# Stepwise mutation of a minibinder against a Bacillota nucleotidyltransferase

The target was a nucleotidyltransferase from Bacillota.

Target sequence: MKKFDNFCLALENLNDVYNYDEPYENVVLTGLVALYEICFEQSWKAMKEILEYSGFEESATGSPRQVLKTAYKAGLIKDEKVWIEALASRNNVAHAYNKAIALDIVKAVRDRYYGMFEELKKEVEKKWI

Starting binder sequence: LEQIRRLREAQREDIEDDAAELDEALGGGKGAAEVEAFRESKYAHLPQLASALLALHFYKHHHQ

The two are predicted to dock like this:
């Protein structure tokens, strides 16, 4: 699956978040936020691809939020709340020129979102492909 | 560097897939200006992302 392979690549690169600690240089913080943006975008595109192959597609809604809702109902993701928080963080990337916002995103990636992405990867590998 | 190139390729593929879906949703060719505006916006963002990833890559190699 092309989109899933792209997500796995993005997730592999996002692991770099654990190679750095506070205080972050600006170049590091900016790069880590970019890696998160890419990984989140690839994650919901991968979910859309998998759901379509599995017969859950009603059409191209294109909405990340609708894809997440369907993924939860189908059992592709287990914790809808953390994924909705990650979507909010993804949308907040537009404001990550503010260091406090960028730092909050990176902390959430380390503490919650990286594990959330890994859980999706394992679920897909085990049951969906 | 290879992984950054692959991520950039994936982003380009996604943009074209989304553009094709938007074109189809608009009736195939009937919303060409809207589809092109979508492409333009998405492609304008890619250099910013690539610059951020390249800067981090070179930071890693400078600071080990």
């Amino acid at each position: 699956m092309k989109k899933f392979d792209n997500f796995c690549l993005a997730l592999e690169n996002l692991n770099d978040v654990y190679n750095y600690d506070e205080p972050y240089e600006n170049v590091v913080l900016t790069g880590l936020v970019a890696l998160y943006e890419i990984c989140f975008e690839q994650s919901w595109k991968a979910m859309k691809e998998i759901l379509e192959y599995s017969g859950f597609e009603e059409s191209a809604t294109g909405s990340p939020r609708q894809v997440l809702k369907t993924a939860y109902k189908a059992g592709l993701i287990k914790d809808e709340k953390v994924w909705i928080e990650a979507l909010a963080s993804r949308n907040n990337v537009a404001h990550a020129y503010n260091k406090a916002i960028a730092l909050d995103i990176v902390k959430a990636v380390r503490d919650r979102y990286y594990g959330m992405f890994e859980e999706l990867k394992k679920e897909v590998e085990k049951k969906w492909i | 560097l290879e992984q950054i190139r692959r991520l950039r390729e994936a982003q380009r593929e996604d943009i074209e897939d989304d553009a094709a879906e938007l074109d189809e949703a608009l009736g195939g060719g009937k919303g060409a200006a809207e589809v092109e505006a979508f492409r333009e916006s998405k492609y304008a963002h890619l250099p910013q992302l690539a610059s951020a990833l390249l800067a981090l890559h070179f930071y890693k190699h400078h600071h080990q």

All structures and outcomes were computed predictions, and none was confirmed by experiment.

## Step 1: Asp17Phe

Asp17, in the binder's first helix, formed a salt bridge with target Lys3. Its replacement by phenylalanine was strongly disfavored by the calculation. The variant could not be placed reliably on the target, suggesting that the charge pair helped anchor the helix.

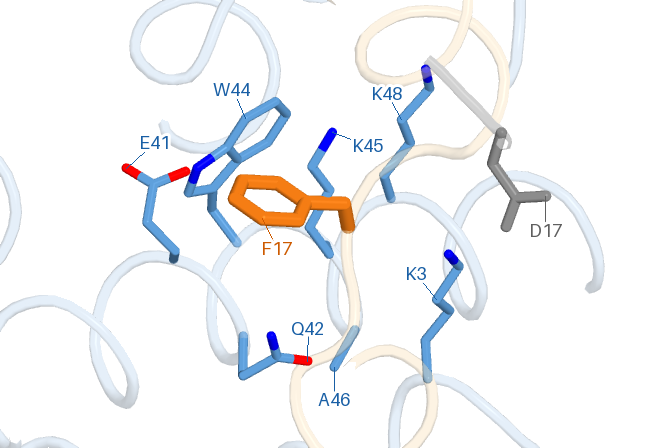
Asp17Phe overlaid on the earlier pose near target Lys3 and Lys45, with the old side chain gray, the new one orange and target residues blue. Here and below, any dashes link polar atoms that lie close in one sampled model; the text goes by what most predictions agree on, which may be fewer bonds.

## Step 2: Gln3Asn + Glu9Asp

Gln3 lay against target Leu9 and Asn13, hydrogen-bonding to the latter, while Glu9 had no consistent partner. The double mutant outperformed the starting design in silico and became the baseline. Asn3 only grazed the same residues and Asp9 stayed unengaged, so the contacts did not explain the gain.

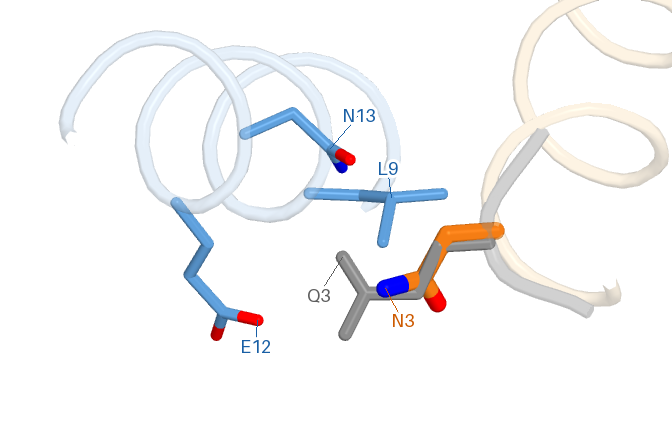
Gln3Asn beside target Leu9 and Asn13.

## Step 3: Glu13Val + Ala55Pro

Glu13 brushed target Lys2, Lys3 and Asn6, and Ala55, in the binder's second helix, brushed target Val27. The predicted effect was strongly negative. The binder shifted, Val13 made no lasting contact, and Leu49 left target Glu37. Proline may have distorted the helix, although neither mutation was tested alone.

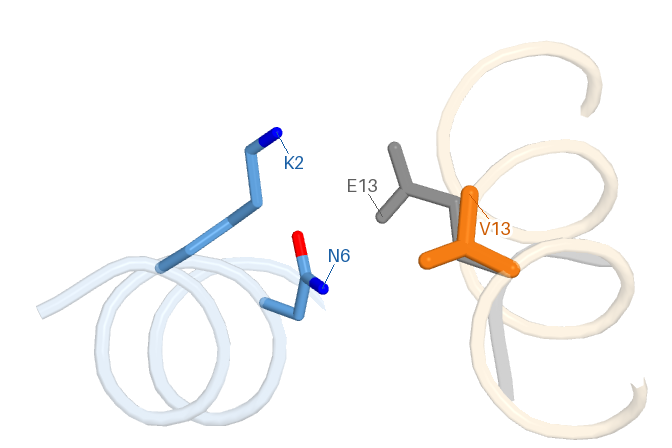
Glu13Val near target Lys2 and Asn6.

## Step 4: Asp17His + Leu49Ala

Asp17 paired with target Lys3, and Leu49 rested on target Ala34 and Glu37. This variant underperformed by a wide margin in silico. No reliable pose emerged, as in step 1. Losing the Asp17 charge may have sufficed, leaving the cost of trimming Leu49 uncertain.

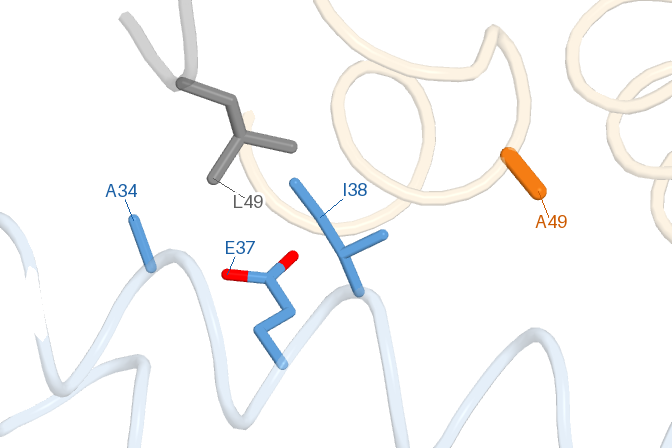
Leu49Ala overlaid on the earlier pose near target Ala34, Glu37 and Ile38.

## Step 5: Asp14Asn + Ala55Gly

Asp14 formed a salt bridge with target Lys3, hydrogen-bonded to Gln42 and leaned on Lys45; Ala55 skimmed target Val27. The calculation favored the pair, which was carried forward. Asn14 hydrogen-bonded to target Lys3 and Gln42 and still met Lys45, so a neutral amide apparently sufficed, while Gly55 remained peripheral. Binder Leu7, Gln11 and His45 gained contacts with target Ile38, Gln42 and Glu37, respectively, and binder Glu21 moved clear of the like-charged target Glu52. Either mutation may have improved the seating.

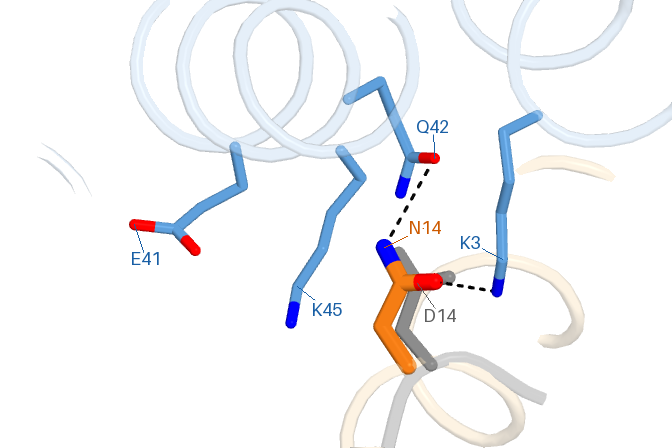
Asp14Asn among target Lys3, Gln42 and Lys45.

## Step 6: Asn3His + Ala10Glu

Asn3 lightly touched target Leu9 and Asn13, and Ala10 sat against target Asn6. Together the mutations were predicted to destabilize the complex. Glu10 added a hydrogen bond to target Gln42, but binder Leu7 lost its packing against target Leu9, Ala10 and Asn13, which probably outweighed the new bond.

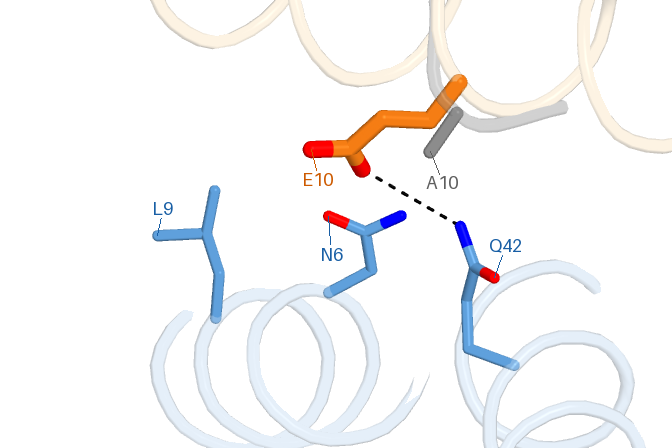
Ala10Glu near target Asn6, Leu9 and Gln42.

## Step 7: Leu7Glu

Leu7 nestled among target Leu9, Ala10, Asn13 and Ile38. Glutamate there was disfavored by the calculation. It scarcely reached those residues, and binder Gln11, His45 and Leu49 also lost packing. This largely nonpolar patch seemed ill suited to a carboxylate, which is costly to remove from water.

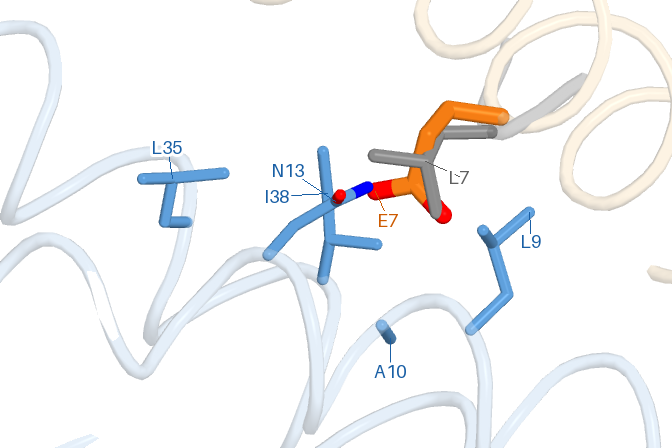
Leu7Glu facing target Leu9, Ala10, Asn13 and Ile38.

## Step 8: Ala10Val + Leu56Lys

Ala10 contacted target Asn6, while Leu56 covered target Tyr20, Val28 and Gly31. The variant was predicted to destabilize the complex severely. Val10 additionally reached target Gln42. Lys56 formed a salt bridge with target Asp16 but traded Val28 for Leu32, and binder Leu53 lost target Ile38. The new charge pair apparently could not offset disturbed packing, to which either mutation may have contributed.

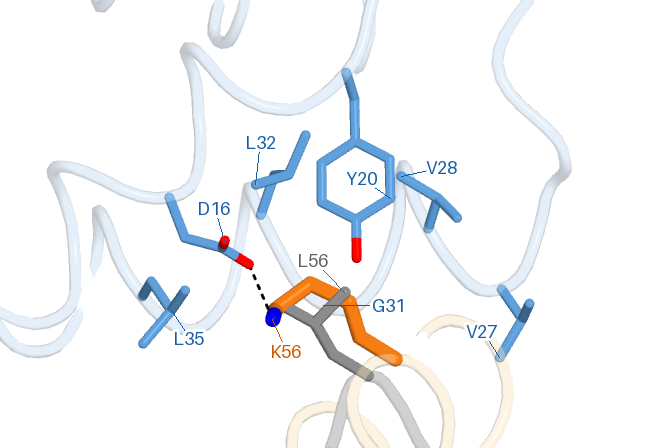
Leu56Lys among target Asp16, Tyr20, Val28 and Leu32.

## Step 9: Arg6Ser

Arg6 lay along target Leu9. Serine had an essentially neutral predicted effect and was not adopted. The shorter side chain hardly reached that leucine, implying that this contact contributed little.

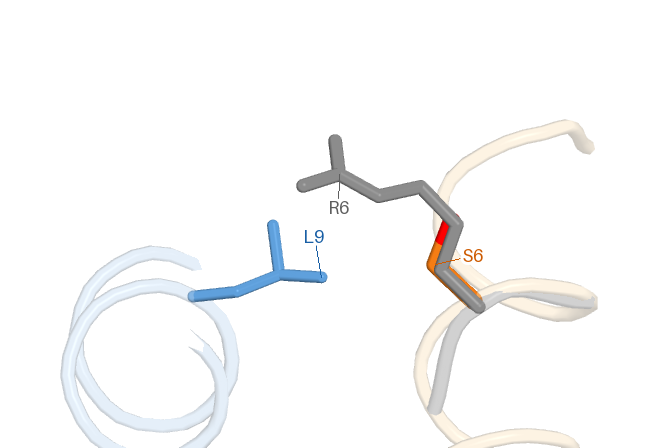
Arg6Ser beside target Leu9.

## Step 10: Leu53Ile

Leu53 packed against target Ala34, Leu35 and Ile38. The isoleucine variant roughly matched the baseline in silico, and leucine stayed. All three contacts survived, suggesting that the patch accepted either hydrophobic shape.

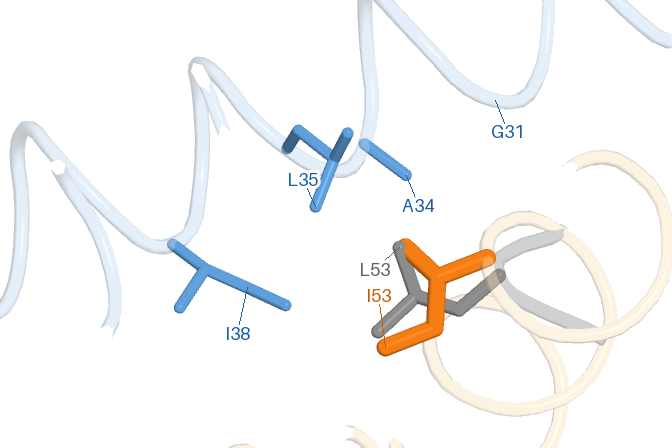
Leu53Ile against target Ala34, Leu35 and Ile38.

## Step 11: Asn14Lys + Ala52Met

Asn14 hydrogen-bonded to target Lys3 and Gln42, and Ala52 rested on target Thr30. The predicted effect was negative. Lys14 lost both bonds and lay against target Glu41, Trp44 and Lys45, while Met52 extended to target Ala34. A positive charge among the target's lysines was a plausible cause, though it was not isolated.

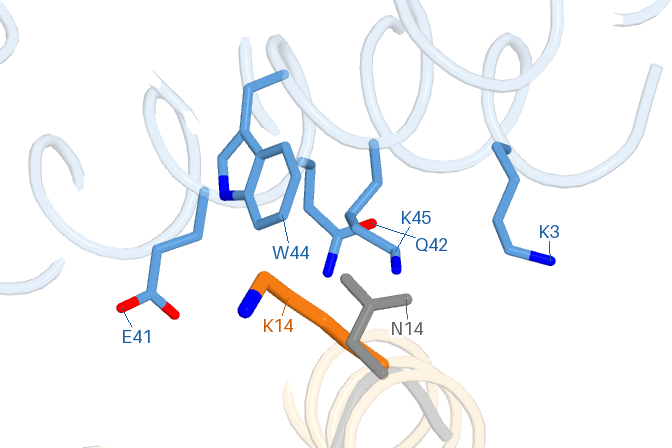
Asn14Lys near target Lys3, Glu41, Trp44 and Lys45.

## Step 12: Pro47Ala

Pro47, in the second helix, made no persistent contact with the target. Alanine was predicted to stabilize the complex and entered the baseline. Ala47 made no such contact either, and binder Leu7 lost target Ile38, so the benefit may have come from a more regular helix, since alanine restores the backbone hydrogen-bond donor that proline lacks.

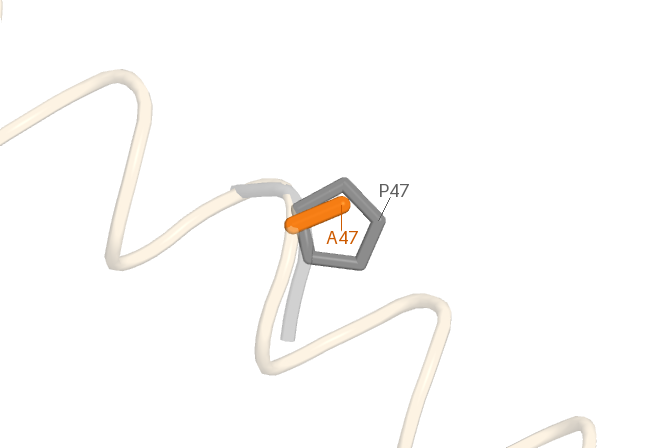
Pro47Ala, with no target residue close enough to show.

## Step 13: Leu53Lys + Gly55Ile

Leu53 covered target Ala34, Leu35 and Ile38, whereas Gly55 only grazed target Val27. The calculation strongly disfavored the combination. Ile55 now packed against that valine, but Lys53 retained only target Leu35, and binder Gln11 lost its bond to target Gln42. Placing a charge on the hydrophobic patch was the likely problem, although Ile55 may have shared responsibility.

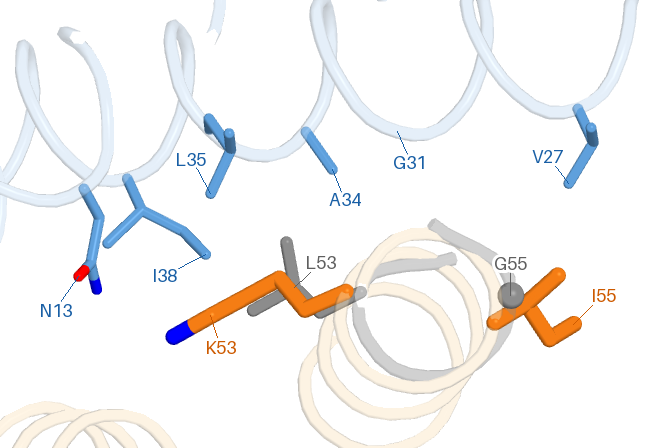
Leu53Lys + Gly55Ile near target Val27, Ala34, Leu35 and Ile38.

## Step 14: Asn3Gln + Glu36Arg

In this baseline Asn3 rested on target Asn13, and Glu36 had no regular partner. The calculation showed no clear preference, so neither mutation was kept. Gln3 regained its hydrogen bond to target Asn13 and Arg36 remained unengaged, suggesting that either amide served at position 3.

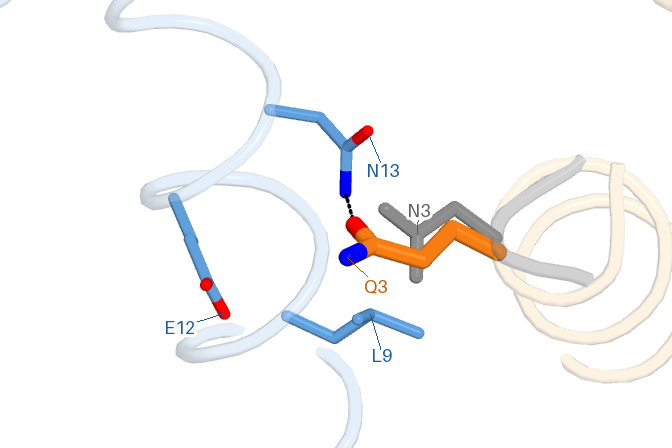
Asn3Gln beside target Leu9 and Asn13.

## Step 15: Gln11Met

Gln11 touched target Ile38 and hydrogen-bonded to Gln42. Methionine left predicted stability about the same and was not retained. It gave up the bond but packed against target Ile38 and Glu41, perhaps an even exchange.

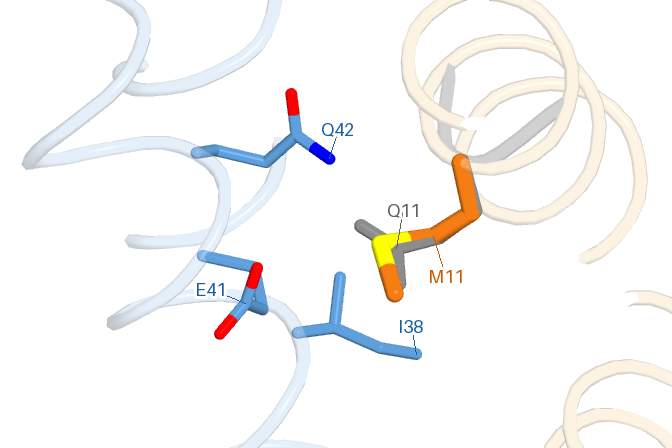
Gln11Met near target Ile38, Glu41 and Gln42.

## Step 16: Glu13Phe + Tyr59Trp

Glu13 by now formed a salt bridge with target Lys2 and a hydrogen bond with Asn6; Tyr59 spanned target Tyr20, Glu25, Val27 and Val28. The variant performed comparably in silico, leaving the baseline unchanged. Trp59 kept the same partners, and Phe13 lay against target Lys2 and Lys3, possibly compensating for the lost polar contacts.

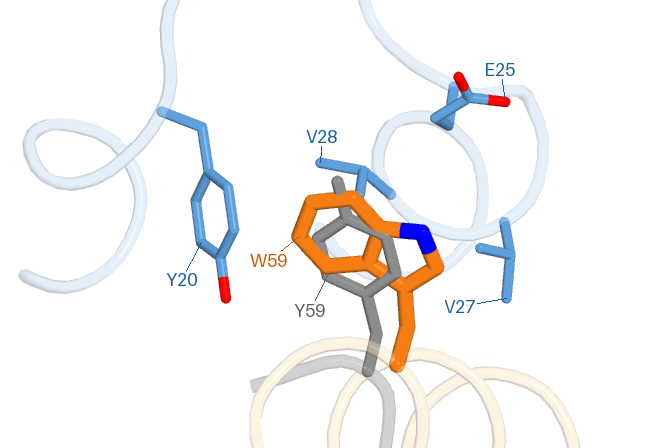
Tyr59Trp against target Tyr20, Glu25, Val27 and Val28.

## Step 17: Ala10Ser + Leu53Gln

Ala10 met target Asn6, and Leu53 met target Ala34, Leu35 and Ile38. The pair underperformed the baseline in silico. Ser10 hydrogen-bonded to target Asn6 and Gln42, but Gln53 held only target Leu35. As in step 13, lost hydrophobic packing at position 53 was the probable, though unisolated, cause.

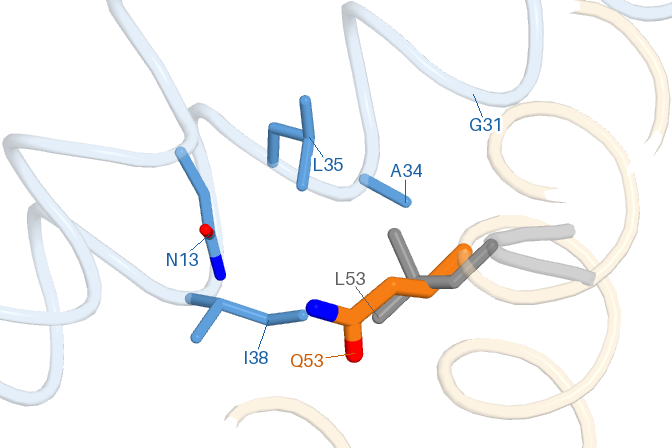
Leu53Gln near target Ala34, Leu35 and Ile38.

## Step 18: Asp18Trp

Asp18 formed a salt bridge with target Lys45. Tryptophan had a negative predicted effect. Its ring only brushed the lysine, apparently too little to replace the charge pair.

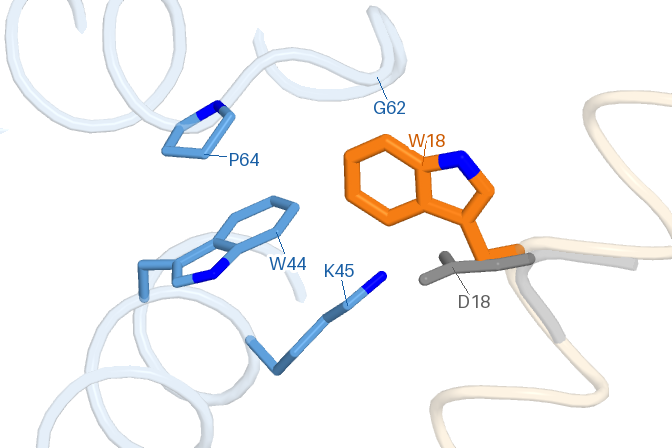
Asp18Trp near target Trp44 and Lys45.

## Final design: Gln3Asn + Glu9Asp + Asp14Asn + Pro47Ala + Ala55Gly

The best design combined steps 2, 5 and 12 and far outperformed the start in silico, with a confidently predicted interface.

Final binder sequence: LENIRRLRDAQRENIEDDAAELDEALGGGKGAAEVEAFRESKYAHLAQLASALLGLHFYKHHHQ

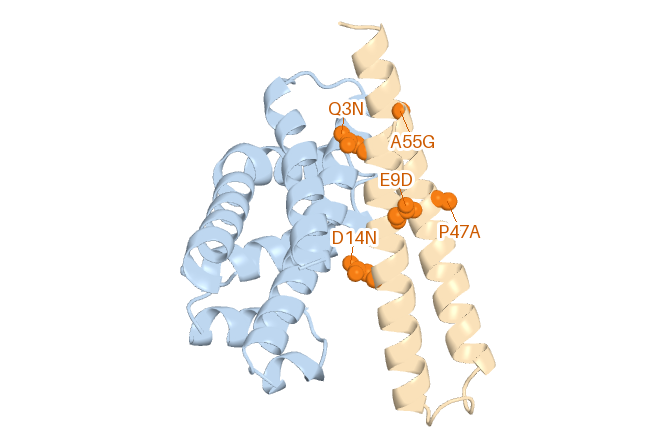
The final complex, with the target pale blue, the binder pale orange and side chains that differ from the start as orange spheres.

The predictions favored hydrophobic side chains at binder positions 7 and 53, facing target Leu9, Ala10, Ala34, Leu35 and Ile38. Binder Leu49, Leu56 and an aromatic residue at 59 extended this surface toward target Tyr20 and Val28, although their individual contributions were not isolated. They also favored acidic residues at binder positions 17 and 18, opposite target Lys3 and Lys45, and a small hydrogen-bonding residue at 14. Away from the interface, alanine was preferred to proline at 47. Positions 3, 6 and 11 tolerated some change.

The calculation disfavored charged or polar residues on the hydrophobic patches and aromatic rings in place of the two aspartates. Paired mutations also cautioned against enlarging binder Ala10, lysine at 14 and proline at 55. New hydrogen bonds or salt bridges did not rescue predicted stability when packing at positions 7, 53 or 56 was substantially lost.